# Fitting an antibody to the carrier domain of nscA

The surface our antibody covers takes in both ends of a small protein: the opening loop and first helix, a neighbouring hydrophobic patch, and the acidic last helix with its tail. The target is the carrier domain of the non-reducing polyketide synthase nscA from Arthroderma otae.

Target: DPMDNMVSQCLRLMARETGLEVEALTGDASFVQLGVDSLMSLVLSEKFRAELGVEIKSSLFLECPTIGEMTAWIEEYC

Starting antibody Fv: VH: EVQLQESGPSLVKPSQTLSLTCSVTGDSVTRGFWSWIRKFPGNKLEYMGYINNNGNTYYHPSLKSRISITRDTSKNQYYLQLNSVTTEDTATYYCARSYGRYWGQGTSVTVSS VL: DIVLTQSPATLSVTPGDSVSLSCRASQSVLFLLHWYQQKSHESPRLLIKYINTLNSGIPSRFSGSGSGTDFTLSINSVETEDFGMYFCQQLYGYNITFGGGTKLEIK

The predicted pose of the binder on its target:
Amino acid sequence: DPMDNMVSQCLRLMARETGLEVEALTGDASFVQLGVDSLMSLVLSEKFRAELGVEIKSSLFLECPTIGEMTAWIEEYC
Amino acid sequence: EVQLQESGPSLVKPSQTLSLTCSVTGDSVTRGFWSWIRKFPGNKLEYMGYINNNGNTYYHPSLKSRISITRDTSKNQYYLQLNSVTTEDTATYYCARSYGRYWGQGTSVTVSS
Amino acid sequence: DIVLTQSPATLSVTPGDSVSLSCRASQSVLFLLHWYQQKSHESPRLLIKYINTLNSGIPSRFSGSGSGTDFTLSINSVETEDFGMYFCQQLYGYNITFGGGTKLEIK
């Protein structure tokens, strides 16, 4: 939705790709607990770029182990 | 440290276009996203929109027909244009990094004939 | 738009008191809630991001809690420099919105 802000769009896309309810994406939730493995990290990275124009390397999910850290990184660099 | 500074007219007549400049130091306007936020009399804050790292913009729907946010990377500045202003656009206008991580000092704009 | 309702509108306290400020959302905003302080004649300053993460440089007497629709900013032992306006902001809705503010003033 073109009216969504960038962080909200990334969270909704992540919920879609992981099959989780968006409410499960709490700030303290770790990517390990959410089931985001290396393959999912590549999928998310590509879809953020392709669908949202948000440039994130798949290594971000290792460097920022929680949802909250990821959103803070997006706010800083995207 | 990132610093933001608003500049522009303090008085604009109804039906004219409000044009404001945000000058940024300490970071590039091509990194992250950059916002305009205004505070009305009575302490109500409104998030107006942003321009992000690749130049895409997002606007509050109530302003969508009248607002434009642009940038000049060579000057490290970004801009607000708000068309067809009325007295209801009287506010203090702030530029801000992200959703409000850093704020400019604000510039008071009165719309009056 | 997601409406954020802050209460009370004004809170009068003596330095040293501990206080809590409420922010309630008309629908869930998940963890996407920030708190700002604005002192007289100053710009807003980010205090707490994502419910409970203290922004860099903010004193530890500030803390945040809550989830979903019900959020609280707490100040343990108010200091004289803390008087001013406090705003919550949500980042989940289609539009980003702020609460109406709570004025913290000296009794």
């Amino acid at each position: 939705d073109p009216m969504d802000n960038m962080v909200s769009q990334c969270l909704r896309l992540m919920a879609r790709e992981t099959g989780l309810e968006v409410e499960a994406l709490t700030g303290d939730a770790s990517f390990v607990q959410l089931g985001v493995d290396s393959l999912m990290s590549l999928v998310l990275s590509e879809k953020f770029r392709a669908e949202l124009g948000v440039e994130i390397k798949s290594s971000l999910f290792l460097e920022c182990p929680t949802i909250g850290e990821m959103t803070a990184w997006i706010e800083e660099y995207c | 440290e990132v610093q933001l500074q608003e500049s522009g007219p303090s008085l604009v007549k109804p039906s004219q276009t409000l044009s404001l400049t945000c000058s940024v130091t300490g970071d590039s306007v091509t990194r992250g996203f950059w916002s305009w936020i205004r505070k009305f009399p009575g302490n109500k804050l409104e998030y107006m929109g942003y321009i992000n790292n690749n130049g895409n913009t997002y606007y509050h729907p109530s302003l969508k027909s009248r607002i434009s946010i642009t940038r000049d990377t060579s000057k490290n500045q970004y801009y607000l244009q708000l068309n067809s202003v009325t007295t209801e656009d009287t506010a203090t206008y702030y530029c801000a990094r992200s959703y409000g991580r850093y704020w400019g000092q604000g510039t008071s704009v009165t719309v009056s004939s | 738009d997601i409406v954020l309702t802050q209460s009370p509108a004004t809170l009068s306290v003596t330095p040293g008191d501990s206080v809590s400020l409420s922010c309630r959302a008309s629908q869930s905003v998940l963890f996407l809630l920030h708190w700002y302080q604005q002192k007289s004649h100053e710009s807003p300053r980010l205090l707490i991001k994502y419910i409970n993460t203290l922004n860099s440089g903010i004193p530890s007497r500030f803390s945040g809690s809550g989830s979903g629709t019900d959020f609280t900013l707490s100040i343990n032992s108010v200091e004289t420099e803390d008087f001013g306006m406090y705003f919550c902001q949500q980042l989940y809705g289609y539009n980003i919105t702020f609460g109406g503010g709570t004025k913290l003033e000296i009794k």

Every structure here is computed, and every verdict on binding is inferred from those structures without any measurement. H: and L: mark the antibody's heavy and light chains, each numbered sequentially; residues without a prefix belong to the target. Each candidate is compared with the parent sequence, the best design so far.

## H:tyrosine 58 to phenylalanine, H:arginine 97 to histidine, H:serine 98 to lysine

In CDR-H2, H:Tyr58 grazes Asp4. In CDR-H3, H:Arg97 and H:Ser98 hydrogen-bond to the backbones of Glu76 and Glu75. If we swap in these edits, is the binder predicted to hold on any differently?

Result: Yes, it loses much of its hold. No reliable pose emerges. Disturbing both backbone bonds may be responsible, though we cannot separate the edits.

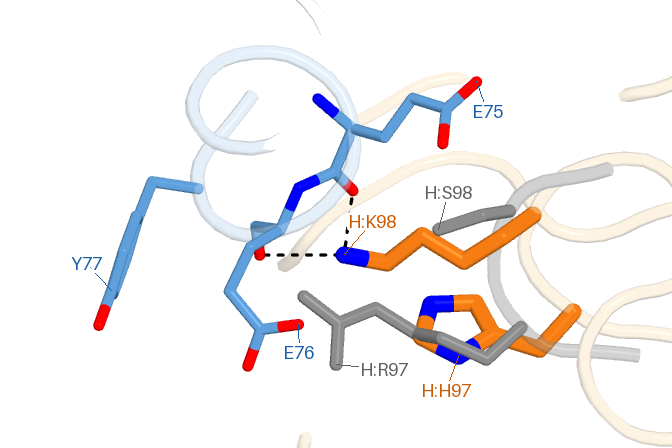
H:serine 98 to lysine and H:arginine 97 to histidine near Glu75, Glu76 and Tyr77, with old side chains gray, new ones orange and target residues blue. Dashes in these pictures mark polar contacts in a single prediction; the description keeps to bonds found in a majority of the models.

## H:asparagine 52 to glycine, L:leucine 91 to glutamine, L:isoleucine 96 to serine

H:Asn52 rests on Met6. In CDR-L3, the L:Leu91 backbone bonds to Asn5, and L:Ile96 packs against the same residue. Is modelled complex formation favoured or disfavoured?

Result: Strongly disfavoured. The model cannot place the antibody with confidence, perhaps because the edits strip packing from around Asn5 and Met6.

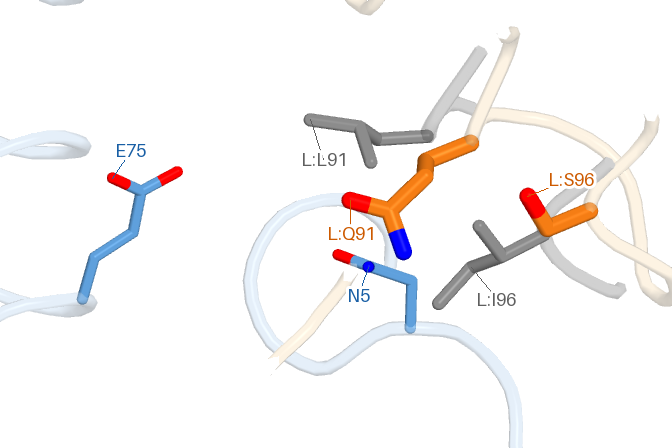
L:leucine 91 to glutamine and L:isoleucine 96 to serine, with Asn5 and Glu75.

## H:arginine 101 to lysine, L:asparagine 95 to glycine

H:Arg101 in CDR-H3 forms a salt bridge with Glu76, while L:Asn95 in CDR-L3 has no steady target contact. Is predicted binding increased, decreased or unchanged?

Result: Increased, and this candidate becomes the parent sequence. Lysine keeps the salt bridge. H:Tyr58 now packs on Asp4 and L:Tyr94 on Pro2, although H:Ser98 loses its bond to Glu75. Glycine may let its loop settle differently, but either edit could carry the gain.

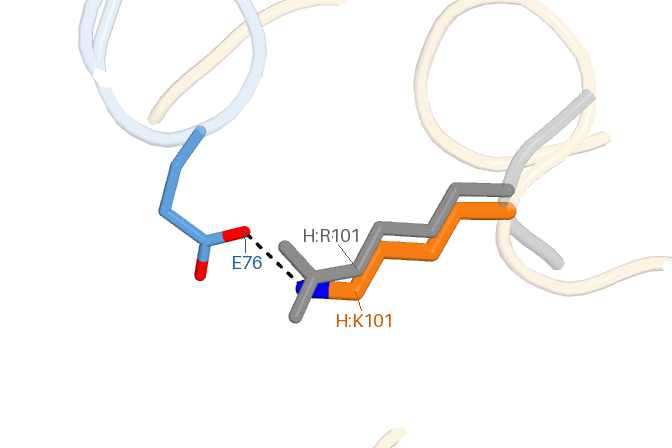
H:arginine 101 to lysine beside Glu76.

## L:leucine 32 to valine

L:Leu32 in CDR-L1 lies against Val7 and Leu11 of the first helix. Does this edit leave predicted binding unchanged?

Result: No, binding goes down sharply, with no dependable pose. Valine is also hydrophobic, but it is shorter and branches nearer the backbone, so it probably cannot reach the pair.

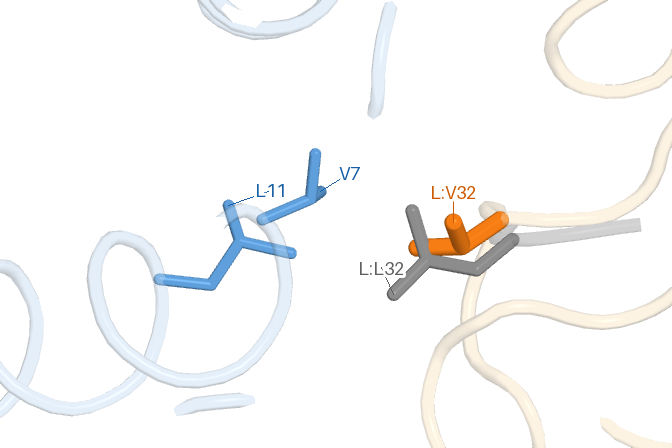
L:leucine 32 to valine, with Val7 and Leu11.

## H:phenylalanine 33 to tyrosine, L:phenylalanine 31 to tyrosine

H:Phe33 in CDR-H1 touches Met6 and Glu75. L:Phe31 in CDR-L1 covers Leu11, Thr26, Gly27 and Ile67. What happens to computed affinity?

Result: Affinity decreases greatly. Both rings keep their packing, and they add hydrogen bonds to Glu75 and Thr71 respectively. However, H:Tyr99 loses its bond to Asn5 and its contact with Val7. New hydrogen bonds may not repay a disturbance elsewhere.

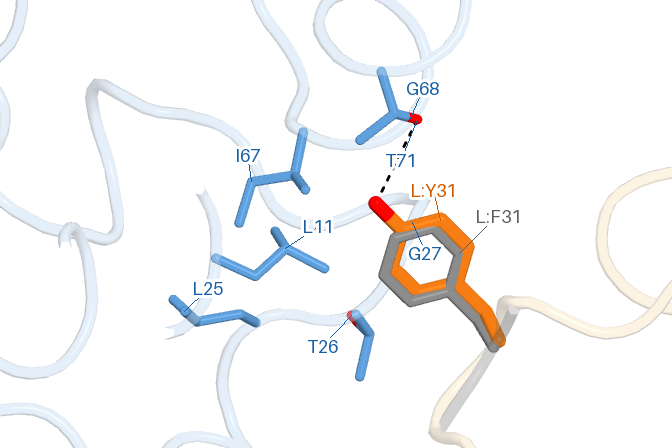
L:phenylalanine 31 to tyrosine among Leu11, Thr26, Gly27, Ile67 and Thr71.

## H:serine 98 to leucine, L:tyrosine 92 to tryptophan, L:tyrosine 94 to glutamate

H:Ser98 sits against Glu75. In CDR-L3, L:Tyr92 packs on Arg12 and bonds to it through its own backbone, while L:Tyr94 touches Pro2 and Met3. How does this candidate look for predicted binding?

Result: Very poor; binding deteriorates. Tryptophan spreads over Ser8, Leu11, Arg12 and Val22, but leucine and glutamate hardly meet the target, and H:Tyr50 lets go of Met6. Those losses may outweigh the broader packing.

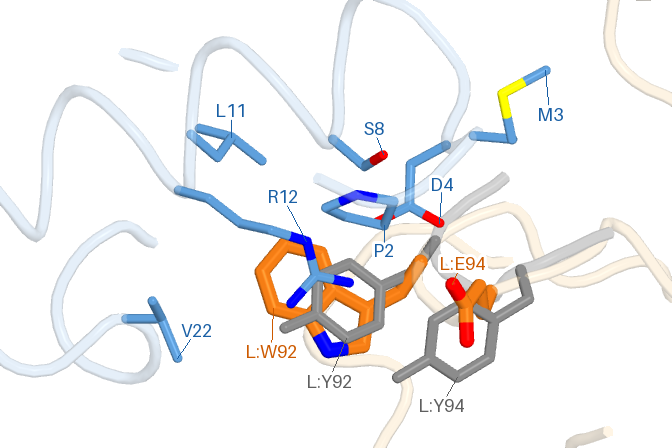
L:tyrosine 92 to tryptophan and L:tyrosine 94 to glutamate, with Pro2, Met3, Ser8, Leu11, Arg12 and Val22.

## H:asparagine 54 to serine, L:phenylalanine 31 to isoleucine, L:isoleucine 96 to serine

H:Asn54 in CDR-H2 bonds to the Gly53 backbone, L:Phe31 covers the patch around Ile67, and L:Ile96 meets Asn5. Is the binder expected to hold on any differently?

Result: Yes, far less well, and its placement becomes uncertain. All three side chains shrink, plausibly loosening three separate contacts at once.

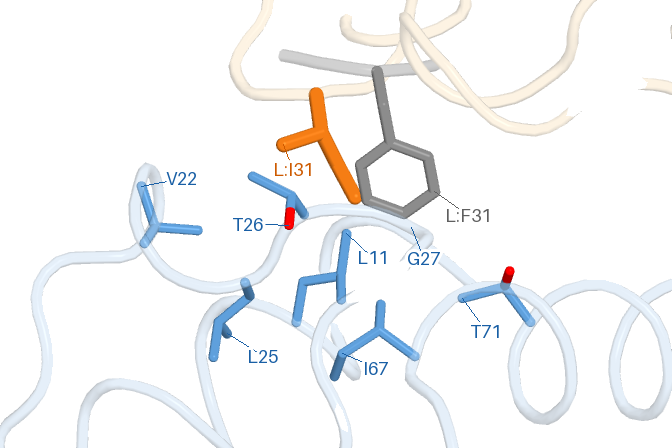
L:phenylalanine 31 to isoleucine near Leu11, Thr26, Gly27 and Ile67.

## H:tyrosine 58 to proline, L:tyrosine 92 to serine

H:Tyr58 now lies along Met3, Asp4 and Asn5, and L:Tyr92 leans on Arg12. Do these edits favour or disfavour the predicted complex?

Result: They disfavour it. Proline keeps only Met3, serine merely brushes the first helix, and a salt bridge from H:Arg97 to Glu76 disappears. A few new contacts elsewhere apparently cannot replace two broad rings.

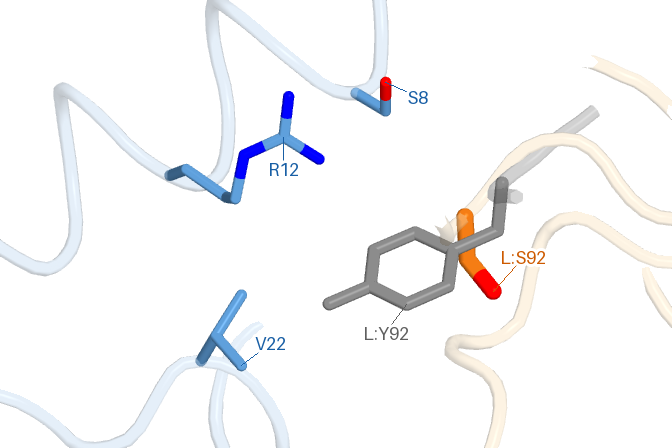
L:tyrosine 92 to serine, with Ser8, Arg12 and Val22.

## H:tyrosine 58 to lysine, H:tyrosine 99 to threonine, L:isoleucine 96 to serine

All three original residues touch Asn5. H:Tyr99 in CDR-H3 also hydrogen-bonds to it and packs against Val7 and Glu75. Would you class predicted binding as increased, decreased or unchanged?

Result: Greatly decreased. No convincing pose remains, probably because much of the enclosure around Asn5 is removed.

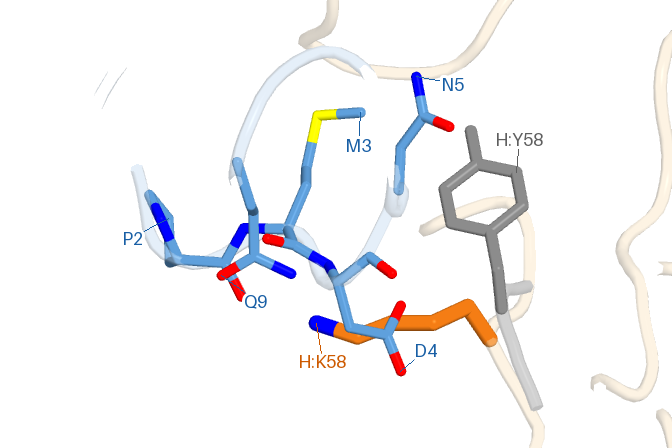
H:tyrosine 58 to lysine near Met3, Asp4 and Asn5, with the variant laid onto the earlier design's pose.

## L:tyrosine 92 to tryptophan

L:Tyr92 still rests on Arg12, with a hydrogen bond from its own backbone. Does this edit, made alone, leave modelled binding unchanged?

Result: No, binding goes up, giving a new parent sequence. Tryptophan keeps the backbone bond and packs across Ser8, Leu11, Arg12 and Val22. Its larger ring seems to suit this partly hydrophobic surface, which suggests that its companion edits caused the earlier loss.

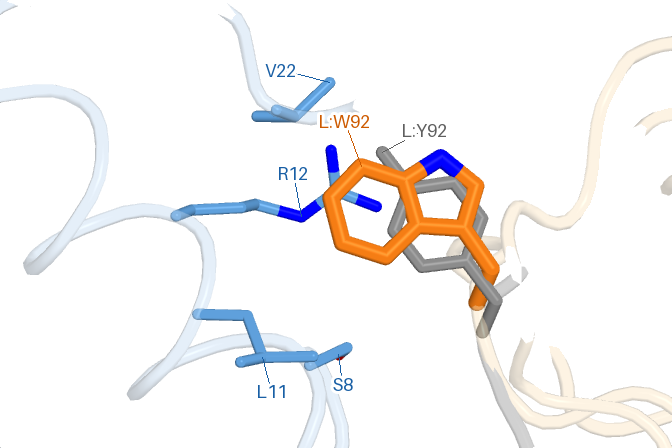
L:tyrosine 92 to tryptophan against Ser8, Leu11, Arg12 and Val22.

## H:tyrosine 58 to histidine

In this parent sequence, H:Tyr58 packs against Asp4 and Asn5. What is the effect on predicted affinity?

Result: Affinity decreases steeply. Histidine only skims Met3, Asp4 and Gln9, and nearby H:Tyr50 loses both its Asn5 packing and its bond to Met6. The smaller, more polar ring probably supports this loop less well.

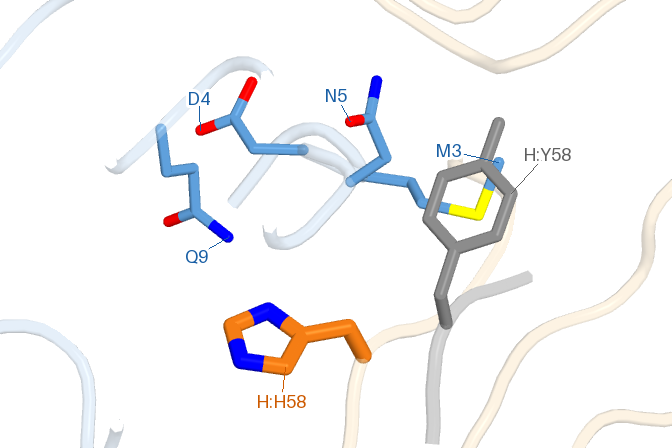
H:tyrosine 58 to histidine, with Met3, Asp4, Asn5 and Gln9.

## H:tyrosine 50 to proline, H:tyrosine 99 to aspartate, L:phenylalanine 31 to leucine

H:Tyr50 in CDR-H2 packs on Asn5 and Met6 and bonds to the Met6 backbone. H:Tyr99 spans Asn5, Val7 and Glu75, and L:Phe31 covers the Ile67 patch. How does computed binding look?

Result: Very poor, with no trustworthy pose. Three aromatic contacts are removed together, and aspartate may also be repelled by Glu75.

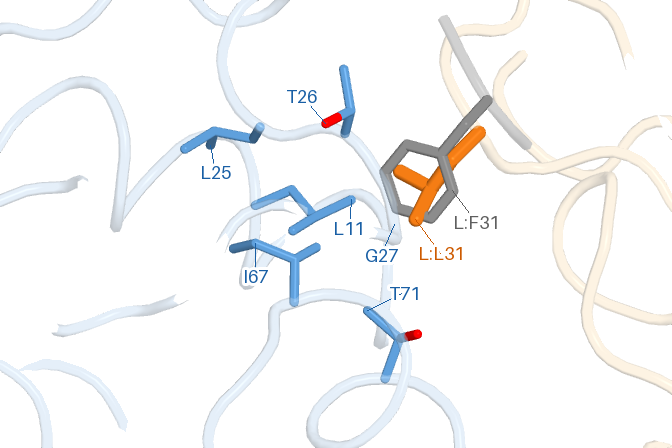
L:phenylalanine 31 to leucine near Leu11, Thr26, Gly27 and Ile67.

## H:tyrosine 50 to tryptophan

H:Tyr50 offers a ring to Asn5 and Met6, and a hydroxyl for the backbone bond. With tryptophan here, is the binder predicted to hold on any differently?

Result: Yes, it loses hold badly, and the model finds no secure placement. Tryptophan lacks the hydroxyl and may be too bulky for this spot.

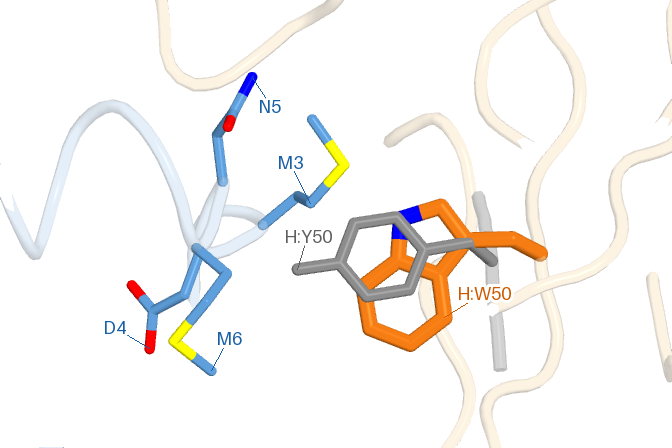
H:tyrosine 50 to tryptophan beside Met3, Asp4, Asn5 and Met6.

## H:phenylalanine 33 to serine, H:asparagine 53 to tyrosine, L:tyrosine 94 to asparagine

H:Phe33 touches Met6 and Glu75. H:Asn53 in CDR-H2 bonds to the backbones of Tyr77 and Cys78, and L:Tyr94 rests on Asp4. Is formation of the modelled complex favoured or disfavoured?

Result: Strongly favoured, and all three edits enter the parent sequence. H:Tyr53 packs on Cys78 and reaches the Glu55 backbone with a hydrogen bond. The two smaller residues make only glancing contact, while L:His34 gains a bond to Glu75. Trimming rings may let the surfaces settle together, but no edit is tested alone.

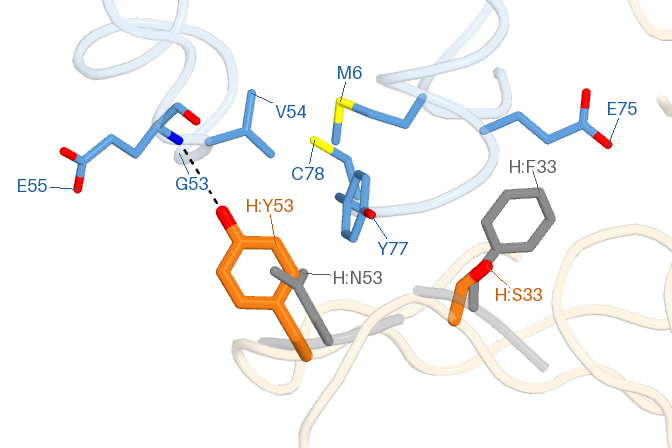
H:asparagine 53 to tyrosine and H:phenylalanine 33 to serine, with Met6, Glu55, Glu75, Tyr77 and Cys78.

## H:glycine 32 to lysine

H:Gly32 in CDR-H1 lightly touches Glu76, Tyr77 and Cys78. Is predicted binding increased, decreased or unchanged?

Result: Greatly decreased. Lysine packs on Glu76 and Cys78, but H:Arg97 and H:Ser98 lose their bonds to the target backbone. Although its charge suits an acidic surface, its bulk probably pushes the last helix away.

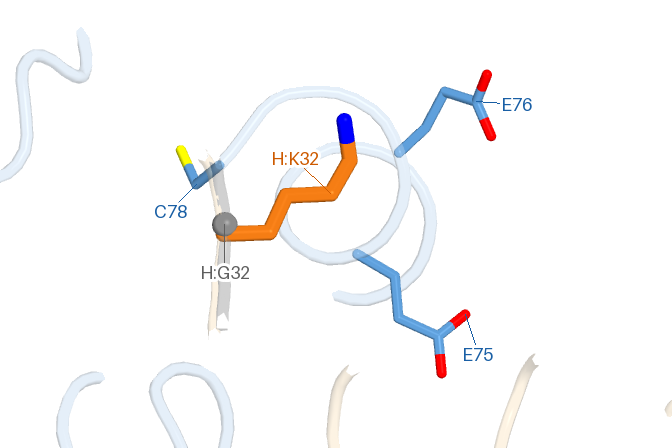
H:glycine 32 to lysine near Glu75, Glu76 and Cys78, with the old binder laid onto the new pose.

## H:serine 98 to glycine, L:asparagine 94 to glutamate

H:Ser98 is again bonded to the Glu75 backbone, and L:Asn94 grazes Asp1, Met3 and Asp4. Do these edits leave expected binding unchanged?

Result: Yes, roughly unchanged, so the parent sequence stays. Glycine has no steady contact, and glutamate brings a like charge close to Asp4. The contacts do not explain why this costs so little, though the serine bond appears dispensable.

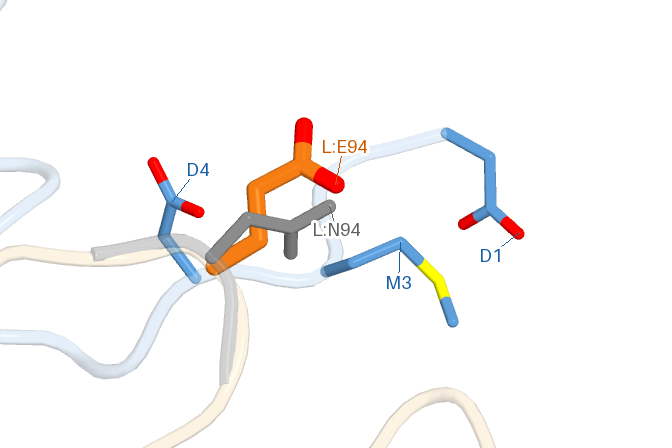
L:asparagine 94 to glutamate, with Asp1, Met3 and Asp4.

## H:tyrosine 58 to tryptophan, H:tyrosine 59 to arginine, H:serine 98 to isoleucine

H:Tyr58 lies across Met3, Asp4 and Asn5, its neighbour H:Tyr59 brushes Met3, and H:Ser98 bonds to Glu75. How is computed affinity affected?

Result: Affinity decreases substantially. None of the replacements makes firm contact, and H:Tyr50, H:Asn52 and H:Tyr53 all lose bonds to the target backbone. The added bulk may unseat CDR-H2.

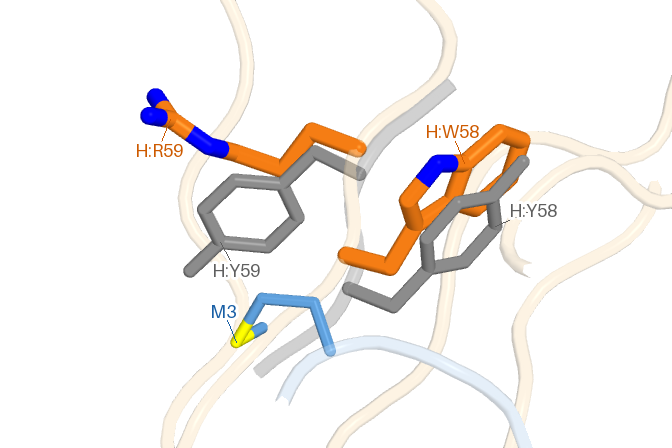
H:tyrosine 58 to tryptophan and H:tyrosine 59 to arginine near Met3, with the old binder laid onto the new pose.

## H:serine 98 to asparagine, L:asparagine 94 to glutamate, L:glycine 95 to asparagine

H:Ser98 bonds to Glu75, L:Asn94 skims the opening loop, and L:Gly95 has no lasting target contact. How does this candidate look for predicted binding?

Result: Very poor. H:Asn98 touches Glu75 without the bond, and packing on Met3 and Asn5 thins, despite new contacts with Tyr77 and Ser8. Since the glutamate is tolerated in another candidate, suspicion falls on enlarging H:Ser98, L:Gly95 or both.

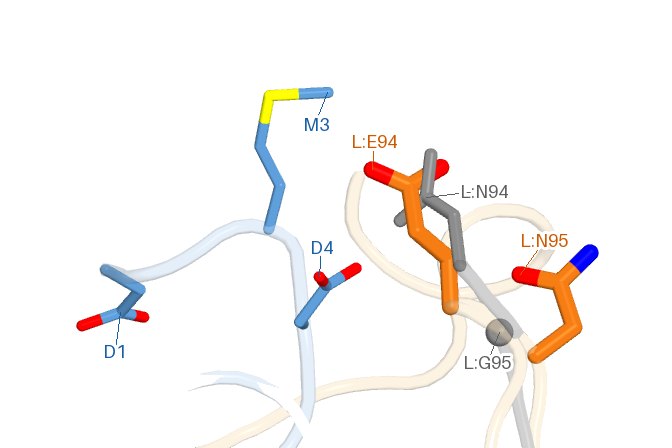
L:asparagine 94 to glutamate and L:glycine 95 to asparagine, with Asp1, Met3 and Asp4.

## What this target asks of a binder

The best design carries H:Ser33, H:Tyr53, H:Lys101, L:Trp92, L:Asn94 and L:Gly95. It has a confidently modelled interface and is predicted to bind far better than the start.

Final design: VH: EVQLQESGPSLVKPSQTLSLTCSVTGDSVTRGSWSWIRKFPGNKLEYMGYINYNGNTYYHPSLKSRISITRDTSKNQYYLQLNSVTTEDTATYYCARSYGKYWGQGTSVTVSS VL: DIVLTQSPATLSVTPGDSVSLSCRASQSVLFLLHWYQQKSHESPRLLIKYINTLNSGIPSRFSGSGSGTDFTLSINSVETEDFGMYFCQQLWGNGITFGGGTKLEIK

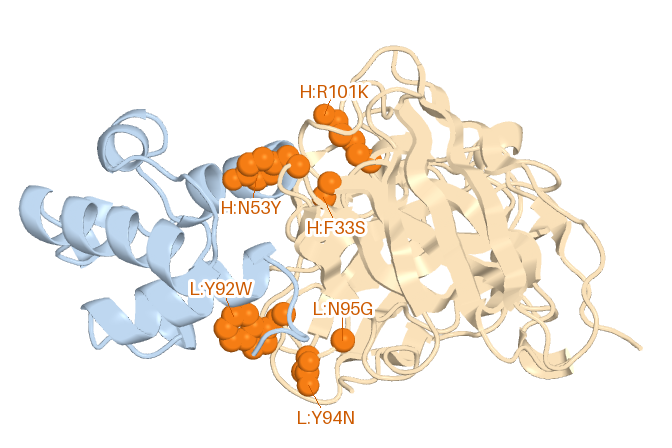
The final complex, with the target pale blue, the binder pale orange and side chains that differ from the start as orange spheres.

Around Met3 to Val7, the predictions favour tyrosines at H:50, H:58 and H:99, with L:Ile96 against Asn5. On the hydrophobic patch they favour L:Leu32, L:Phe31 and the broad ring of L:Trp92. Single edits support the choices at H:50, H:58, L:32 and L:92; the others rest on combined edits.

At the acidic end, the favoured design offers Glu76 the positive charges of H:Arg97 and H:Lys101, and Glu75 hydrogen bonds from L:His34 and L:Tyr50. H:Tyr53 reaches Glu55 and Cys78, alongside a small H:Ser33.

The predictions argue against shortening L:Leu32, exchanging the tyrosines around Asn5 even for other rings, or crowding the last helix. They favour glycine at H:32 and a small residue at H:98, where every candidate with something larger than serine fares much worse, though always alongside other edits.